The site on this plasmid mobilization protein is mostly helical surface, where polar and charged side chains mingle with scattered leucines and an aromatic ring. A nanobody must cover the nonpolar patches while replacing the hydrogen bonds that the polar groups would otherwise make with water. All structures and binding changes here come from computation, and none has been checked by experiment.

Target sequence: MEDKRNKGLYIKFTQEELDEIQDRMTDCNIKNRSGYIRKMALGGLIINLDSPQLHDVSRLLNITSNNVNQIAKVAHASRNIYLEDINDVGSKLAEIQYQFGQLLTELTELNTSIKQIRR

Starting nanobody: QVQLQESGGGLVQAGDSLRLSCTTSGSTSSIKSTGWFRQAPGEEREFGASISSDGATLYADSVKGRFTISRDNAKNTVYLQMNSLKAEDTAVYYCAALARSGDLGGLLLPYWGQGTQVTVSS

Co-folded model of the target and the binder:
């Protein structure tokens, strides 16, 4: 069966609120106002950091990084001509791990601030 | 949970060497990797080098052959030996540790030091 969008919601805004919404939509290159509002209301302010997908990404990054480290050790010991390429992959993975972790840290701080405001 | 303190930064001449230190404290057994990042004025923070808990070392292309990362487990300290320094190495150097958070189900999160300035004059 269909999940058609056939339920309306009437919301009033000040003109200043509408202008700000438009500025934010422009920054994200989004033209559909109803879609933007729906996306923000359904998930933009609350992020579940206990989601299986976030844990899966973190786990796979850690496993892959450990595996590349082991490959680099073997390549170094055997004087493998690809050692520098393997090290490059490893350094990119390390950077991704730190950047992903930093994203999670920032989302945690945002969620804490939102919970304090909403009670 | 994990606290990091950098030291060893300063002003040096091109071609000089400098050793940075990063001492970790707190829940140090949760650390999977410790590394060094750097940020030049007006640039994004970039990866420099890291050392994993099992001793594997990794280096960015820009520092390979000139920088060496090492660890003294007895002192909970990671070192970055920087040789043949160039003006483009001028940056704030940050120590960072990837460690499992107790609050977030064991997700690996970065913990950052305050940074130490390294300035290489020509």
């Amino acid at each position: 069966m269909e999940d058609k969008r056939n339920k309306g919601l009437y919301i009033k805004f000040t003109q200043e609120e509408l202008d700000e919404i438009q500025d934010r939509m422009t920054d994200c290159n989004i033209k559909n106002r109803s879609g933007y509002i729906r996306k923000m209301a359904l998930g933009g302010l609350i992020i579940n950091l206990d989601s299986p997908q976030l844990h899966d990404v973190s786990r796979l990054l850690n496993i892959t990084s450990n595996n590349v480290n082991q490959i680099a050790k073997v390549a170094h010991a055997s004087r493998n001509i690809y050692l520098e390429d393997i090290n490059d992959v490893g350094s990119k993975l390390a950077e991704i791990q730190y950047q992903f972790g930093q994203l999670l840290t920032e989302l945690t701080e945002l969620n804490t601030s939102i919970k304090q405001i909403r009670r | 949970q994990v606290q990091l303190q950098e030291s060893g930064g300063g002003l040096v001449q091109a071609g000089d060497s400098l050793r940075l230190s990063c001492t970790t404290s707190g829940s140090t057994s949760s650390i999977k990797s410790t590394g060094w990042f750097r940020q030049a004025p007006g640039e994004e923070r970039e990866f420099g080098a890291s050392i994993s808990s099992d001793g594997a070392t990794l280096y960015a292309d820009s520092v390979k052959g000139r920088f060496t990362i090492s660890r003294d487990n007895a002192k909970n300290t990671v070192y970055l030996q920087m040789n043949s320094l160039k003006a483009e190495d001028t940056a704030v150097y940050y120590c960072a540790a990837l460690a499992r958070s107790g609050d977030l189900g064991g997700l690996l999160l970065p913990y950052w030091g305050q940074g130490t300035q390294v300035t290489v004059s020509s």

Residues are numbered sequentially along each chain, not by an antibody convention. In the starting model, the binder's Ser33, Phe37, Ala96, Leu98, Pro110 and Trp112 gather around target Tyr98. CDR2 lies against target Asn69, Lys73, Gly90 and Ser91, while CDR3 leucines reach target His55, Asn62 and Leu104. Each trial alters the template, meaning the best design so far, and all mutations are in the binder.

## Trial 1: position 59

Tyr59 to Trp, in CDR2, is predicted to bind more tightly. The tyrosine only grazes target Ser91, whereas the larger indole rests against target Leu83 and Asn87, and the residue's backbone hydrogen-bonds to Asn87. Binder Lys64 also gains a salt bridge to target Glu84, although binder Asp54 loses its own to Lys73. The broader ring probably helps by covering surface that tyrosine leaves exposed. Trp59 enters the template.

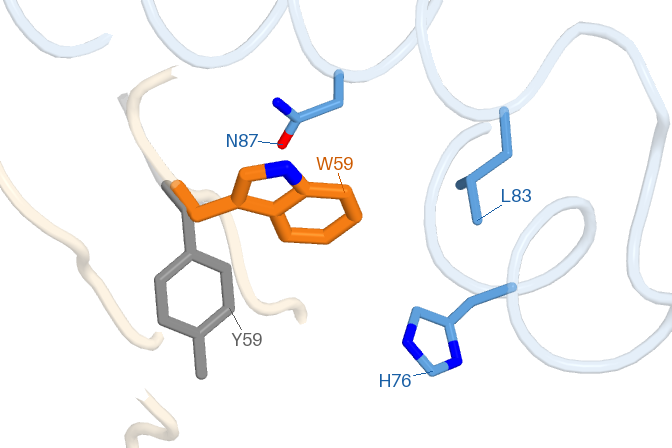
Tyr59 to Trp beside target His76, Leu83 and Asn87, with the old side chain gray, the new one orange and target residues blue. Throughout, dashed lines are the polar contacts of just the one model drawn; some don't hold up in repeat predictions, and the text doesn't count them.

## Trial 2: position 110

Pro110 to Val, in CDR3, leaves predicted affinity about the same. Both residues lie against target Tyr98, Gly101 and Gln102. Valine, which has the amide hydrogen that proline lacks, adds a backbone hydrogen bond to target Thr105. Around target Tyr98, binder Ser33 and Gly35 gain contacts while Ala96 and Trp112 lose some, so the changes may cancel. The template keeps proline.

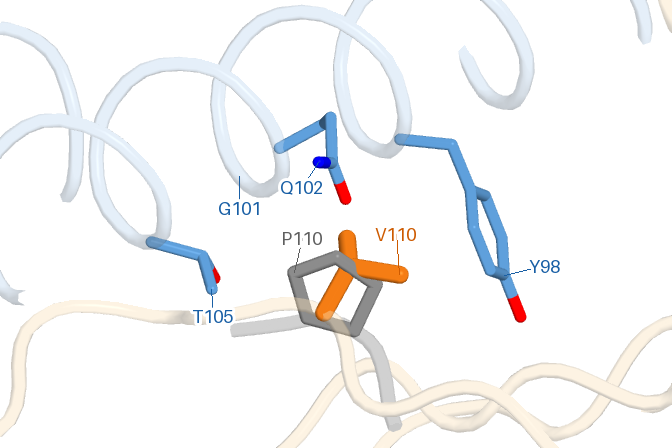
Pro110 to Val with target Tyr98, Gly101, Gln102 and Thr105.

## Trial 3: positions 56, 58, 104 and 110

Ala56 to Val, Leu58 to Tyr, Leu104 to Thr and Pro110 to Val together give a better predicted binder. In CDR2, Val56 retains alanine's contacts with target Asn69 and Lys73. Tyr58 keeps leucine's contacts with target Asn87 and Gly90, extends to Ala72 and Ser91, and hydrogen-bonds to Asn69. A ring with a polar tip suits this mix of small and polar residues.

In CDR3, Thr104 trades contact with target Thr108 for a backbone hydrogen bond to His55, and Val110 again bonds to target Thr105. Tyr58 is a plausible contributor, but the gain cannot be assigned to one mutation. All four are carried forward.

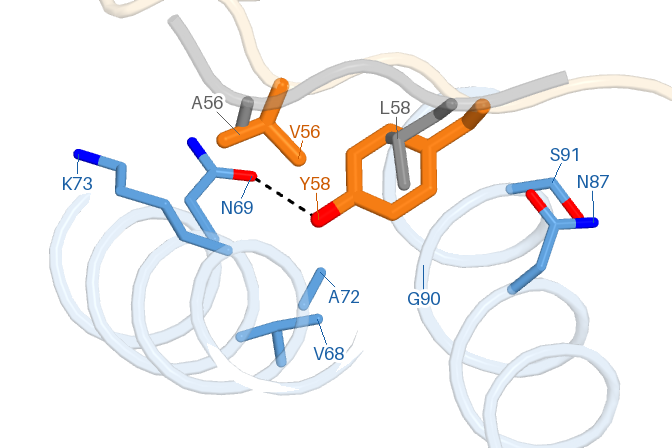
Leu58 to Tyr and Ala56 to Val among target Asn69, Ala72, Lys73, Asn87, Gly90 and Ser91.

## Trial 4: positions 52, 57 and 58

With Ser52 to Asn, Thr57 to Glu and Tyr58 to Ala, the design is far less likely to bind, by the model, and no reliable complex emerges. Ser52 and Thr57 scarcely meet the target in the template, but alanine cannot supply Tyr58's ring or its hydrogen bond to target Asn69. That loss is the natural suspect, though it is not isolated. The template is unchanged.

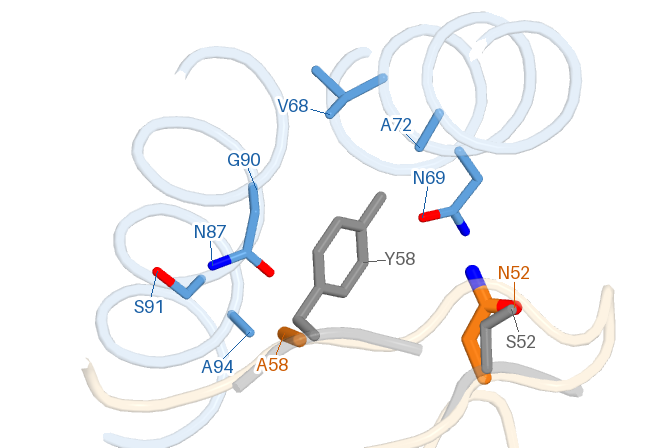
Tyr58 to Ala and Ser52 to Asn, laid onto the template's pose near target Asn69, Ala72 and Ser91.

## Trial 5: position 35

Gly35 to Ser, in CDR1, is expected to reduce affinity sharply. The glycine's backbone hydrogen-bonds to target Tyr98, while the variant has no dependable binding pose. Even a small side chain might disturb the arrangement around that ring in this template, but the contacts do not establish a cause. Glycine stays.

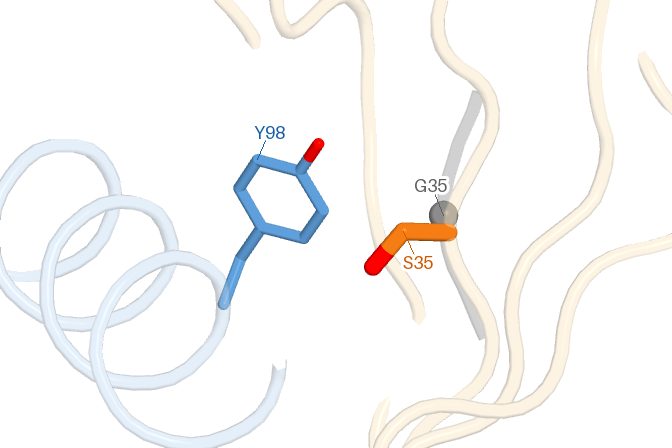
Gly35 to Ser next to target Tyr98.

## Trial 6: position 33

Ser33 to Trp, also in CDR1, makes a much poorer predicted binder. Serine touches target Tyr98 and hydrogen-bonds to it through both backbone and side chain. With tryptophan, the model cannot place the binder confidently. The indole is probably too bulky for this close polar contact, and it is not kept.

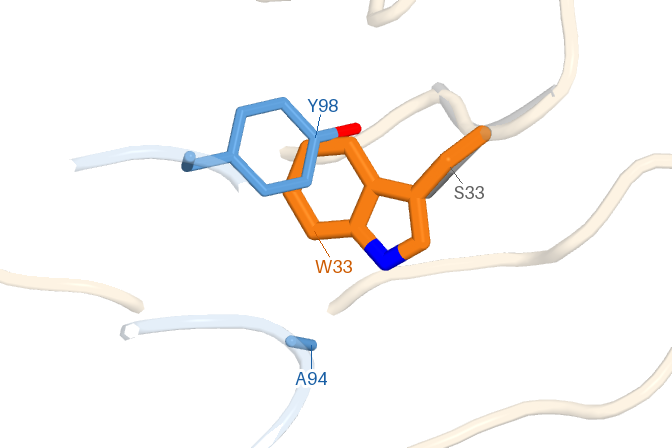
Ser33 to Trp, overlaid on the template's pose by target Ala94 and Tyr98.

## Trial 7: position 56

Predicted affinity decreases with Val56 to Leu. Leucine still meets target Asn69 and Lys73, but binder Tyr58 loses contact with Ala72, and framework Phe47 with target Ser91 and Ala94. Binder Trp59 gains a backbone hydrogen bond to Ser91. The longer side chain may nudge its neighbors out of place, so valine remains.

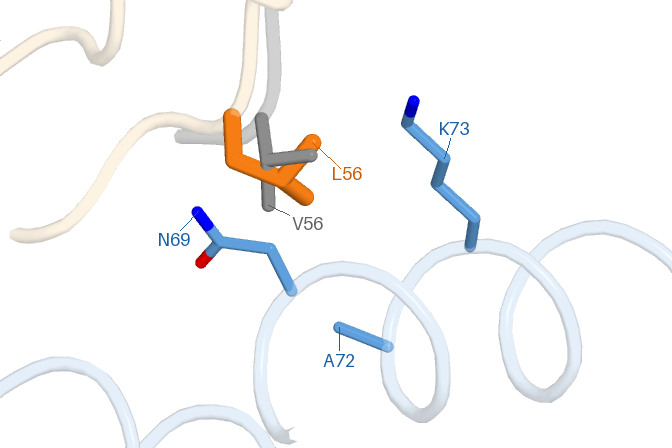
Val56 to Leu against target Asn69, Ala72 and Lys73.

## Trial 8: positions 33, 58 and 59

The combination of Ser33 to Thr, Tyr58 to Ala and Trp59 to Tyr is predicted to bind much more weakly, without a credible pose. It removes Tyr58's ring, reverses the favorable mutation of trial 1, and adds a methyl group beside target Tyr98. In the template, Trp59 lies on target His76 and Asn87, so both CDR2 changes plausibly cost coverage. Their shares are unknown, and none of the mutations is retained.

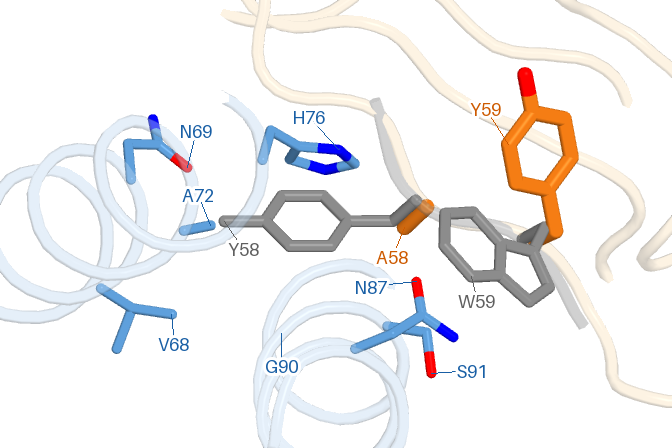
Tyr58 to Ala and Trp59 to Tyr, laid onto the template's pose near target Asn69, His76 and Asn87.

## Trial 9: positions 33, 35, 52 and 56

Ser33 to Tyr, Gly35 to Tyr, Ser52 to Leu and Val56 to Asn lower predicted affinity greatly. The binder takes a different pose. Tyr33 now meets target Ile81, Tyr82 and Asp85, and Tyr35 meets target Val74, Ser78 and Asn80, while Leu52 and Asn56 both contact target Tyr82. The new rings may leave no room for target Tyr98, and the alternative contacts apparently do not compensate. The template stands.

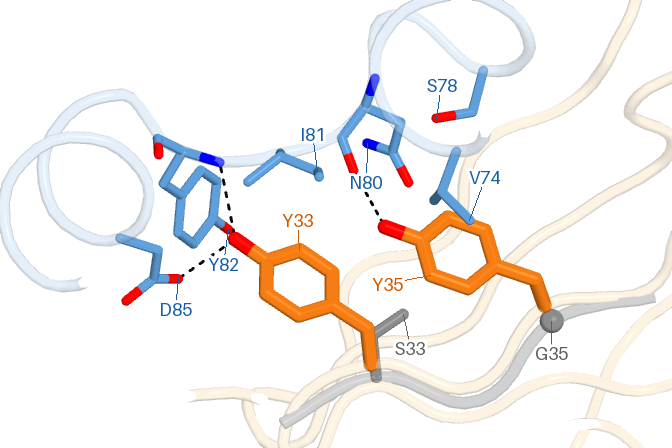
Ser33 to Tyr and Gly35 to Tyr near target Asn80, Ile81, Tyr82 and Asp85, with the old binder laid onto the new pose.

## Trial 10: position 98

Leu98 to Phe, in CDR3, is far less likely to bind, by the model. Like leucine, phenylalanine rests on target Gln97 and Tyr98, but binder Ser33 no longer nestles against that tyrosine and Thr34 loses a backbone hydrogen bond to it. The rigid ring may fit less well, though these modest changes do not fully explain so large a drop. Leucine is retained.

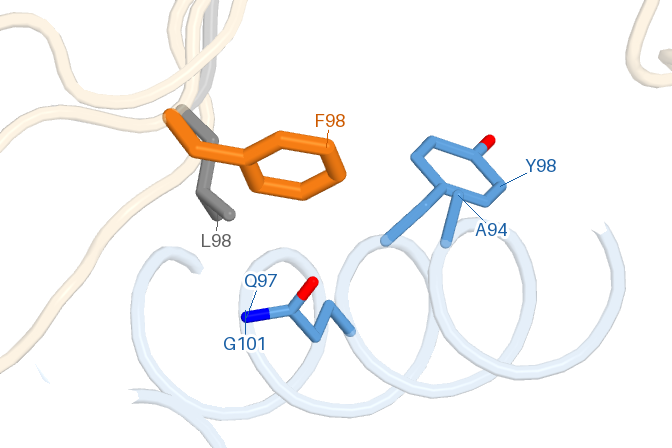
Leu98 to Phe with target Ala94, Gln97, Tyr98 and Gly101.

## Trial 11: position 98

Leu98 to Gly is expected to reduce affinity, though less severely than phenylalanine. Without a side chain, the position loses target Gln97 and only brushes Tyr98. Other CDR3 contacts shift, with binder Arg100 replacing Leu108 against target Asn62. Taken together, the two trials suggest that a medium aliphatic side chain fits best, and the template keeps it.

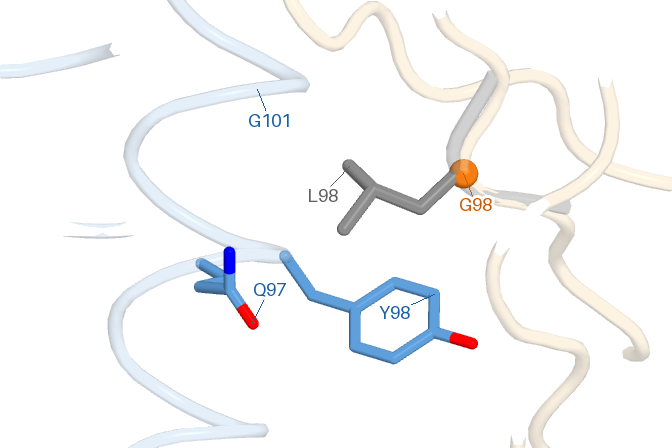
Leu98 to Gly beside target Gln97, Tyr98 and Gly101.

## Trial 12: position 33

Ser33 to Asn makes no clear difference to predicted binding. Asparagine reproduces serine's packing and hydrogen bonds with target Tyr98, and binder Ala96 regains a backbone bond to the same residue. The position seems to accept another compact polar group, but with no advantage, serine stays.

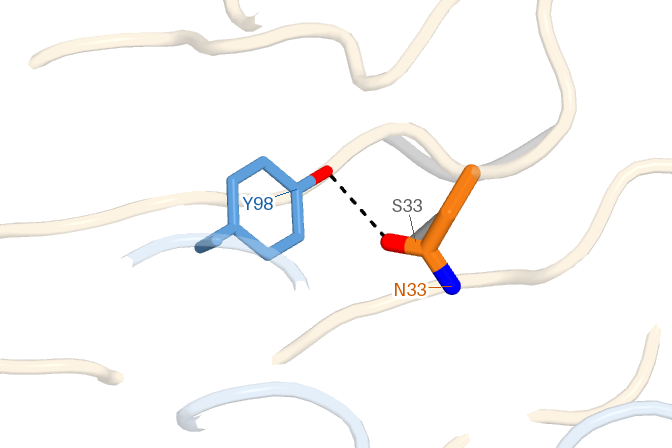
Ser33 to Asn at target Tyr98.

## Trial 13: positions 58, 107, 108 and 110

Tyr58 to Val, Leu107 to Thr, Leu108 to Tyr and Val110 to Thr yield a far poorer predicted binder with no trustworthy pose. Valine lacks the reach and hydroxyl that Tyr58 offers target Asn69. The threonines put polar groups where Leu107 covers target His55 and Leu104 and where Val110 covers target Tyr98, while Tyr108 adds bulk by target Asn62. Any of these could matter, and all are dropped.

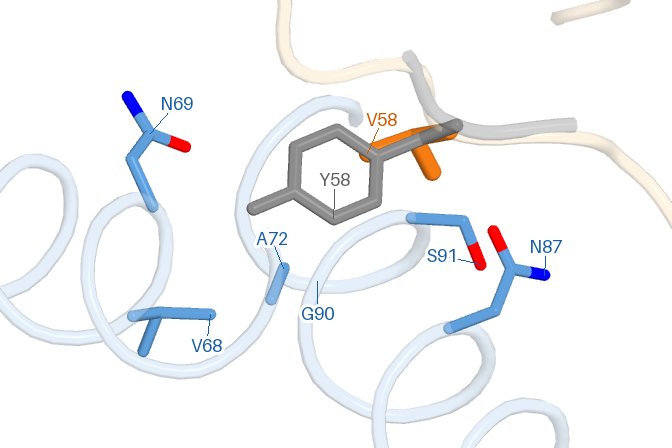
Tyr58 to Val, overlaid on the template's pose near target Asn69, Ala72, Asn87 and Ser91.

## Trial 14: position 35

Predicted affinity falls steeply with Gly35 to Lys, and no convincing complex forms. Where glycine offers only its backbone to target Tyr98, lysine brings a long, charged chain that is probably hard to accommodate beside the ring. The template is left as it is.

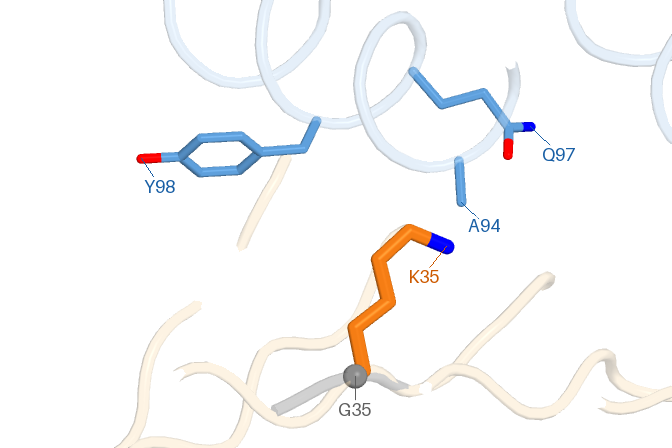
Gly35 to Lys near target Ala94, Gln97 and Tyr98.

## Trial 15: positions 97, 98 and 109

Ala97 to Ile, Leu98 to Val and Leu109 to Ser are together predicted to bind far more weakly, and the pose becomes uncertain. Isoleucine enlarges a residue that hardly touches target Tyr98, valine shortens the side chain lying on target Gln97 and Tyr98, and serine removes a hydrophobic partner for target Leu104. Poorer CDR3 packing is a reasonable inference, with no single culprit. None is adopted.

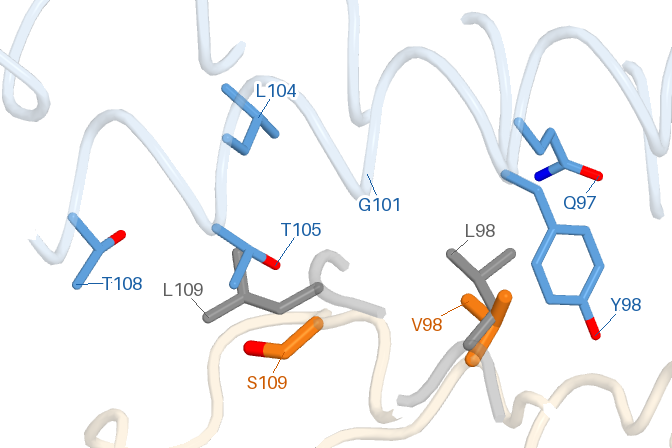
Leu109 to Ser and Leu98 to Val, laid onto the template's pose by target Gln97, Tyr98 and Leu104.

## Trial 16: positions 58, 100 and 110

The model finds binding much less likely after Tyr58 to Lys, Arg100 to Lys and Val110 to Ile, and gives no firm pose. Arg100 only skims target Asn62, and isoleucine is a modest enlargement of Val110 near target Gly101. The most drastic change replaces Tyr58's flat ring over target Gly90 and Ser91 with a flexible cation, though its effect cannot be separated. The template is kept.

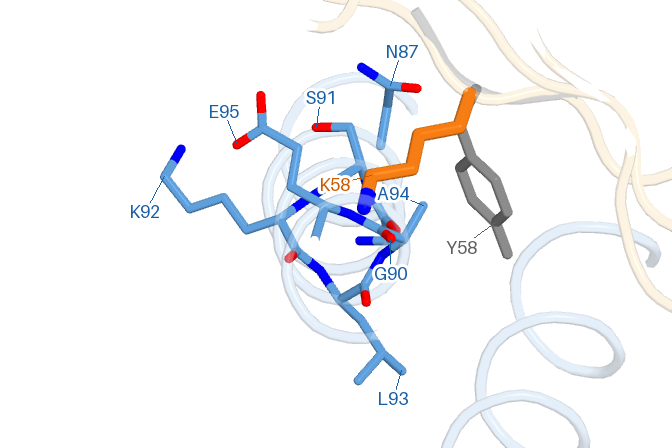
Tyr58 to Lys, overlaid on the template's pose near target Asn87, Gly90 and Ser91.

## Trial 17: positions 52, 56, 58 and 59

Ser52 to Tyr, Val56 to Ser, Tyr58 to Leu and Trp59 to Tyr are expected to reduce affinity greatly. Tyr52 gains a hydrogen bond to target Gln97, but the rest of CDR2 gives up ground. Ser56 loses target Lys73, Leu58 holds only target Gly90 and Ser91, and Tyr59 loses target His76 and Asn87. Binder Lys64 also stops packing against Glu84. The new bond apparently cannot offset this, and the variant is set aside.

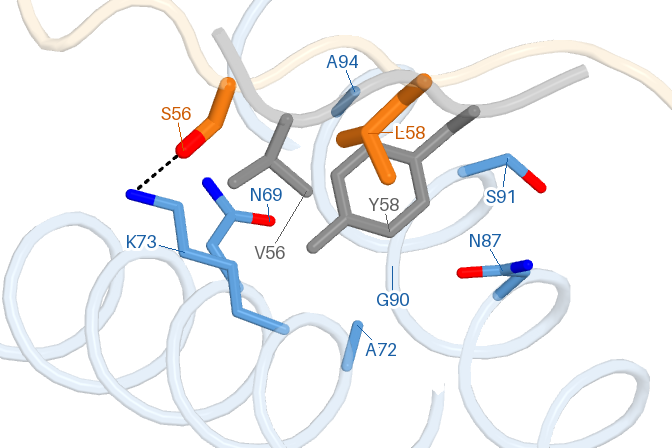
Tyr58 to Leu and Val56 to Ser among target Asn69, Lys73, Gly90 and Ser91.

## Trial 18: positions 35, 107 and 108

Predicted affinity increases with Gly35 to Ser, Leu107 to Phe and Leu108 to Asn. Phe107 keeps leucine's contacts with target His55 and Leu104 and extends to target Leu49, Leu54 and Ser58, a largely hydrophobic patch suited to a broad ring. Asn108 hydrogen-bonds to target Asn62, amide to amide, where leucine merely touched it.

Ser35 now rests on target Tyr98 and hydrogen-bonds to it through its side chain. The same mutation is strongly unfavorable alone in trial 5, so its effect seems to depend on context, and it may be only tolerated here. All three join the template.

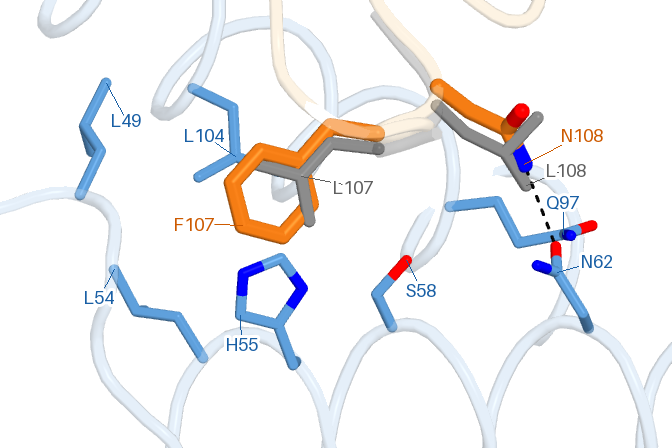
Leu107 to Phe and Leu108 to Asn with target Leu49, Leu54, His55, Ser58, Asn62 and Leu104.

## What the predictions favor

The best design is that of trial 18, which carries the mutations of trials 1, 3 and 18. It is predicted to bind far more tightly than the starting nanobody, and its modelled interface is moderately confident.

Final sequence: QVQLQESGGGLVQAGDSLRLSCTTSGSTSSIKSTSWFRQAPGEEREFGASISSDGVTYWADSVKGRFTISRDNAKNTVYLQMNSLKAEDTAVYYCAALARSGDTGGFNLVYWGQGTQVTVSS

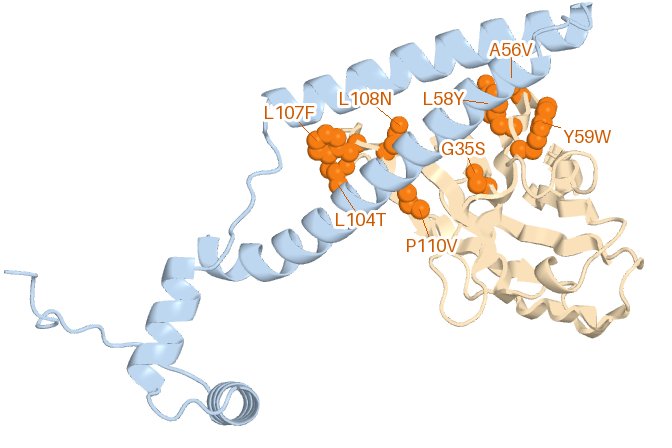
The final complex, with the target pale blue, the binder pale orange and side chains that differ from the start as orange spheres.

Target Tyr98 is the center of the interface. The predictions favor surrounding it with a compact hydrogen-bonding residue at binder position 33 (Ser or Asn), leucine at 98, and Val or Pro at 110, supported by framework Phe37. Position 35 should be small, with serine favorable only as part of a combination.

In CDR2, they favor tryptophan at 59 against target His76 and Asn87, tyrosine at 58 reaching from target Asn69 to Ser91, and valine over leucine at 56. Binder Asp54 and Lys64 add salt bridges to target Lys73 and Glu84. In CDR3, the preferred design has an aromatic ring at 107 and leucine at 109 for the patch around target Leu104, with an amide at 108 for target Asn62. Support for positions 58 and 107 to 109 comes only from combined mutations.

The changes to avoid, by these predictions, are bulky or charged residues at 35, large rings at 33, Phe or Gly at 98, and combinations that strip the aromatic side chains from 58 and 59.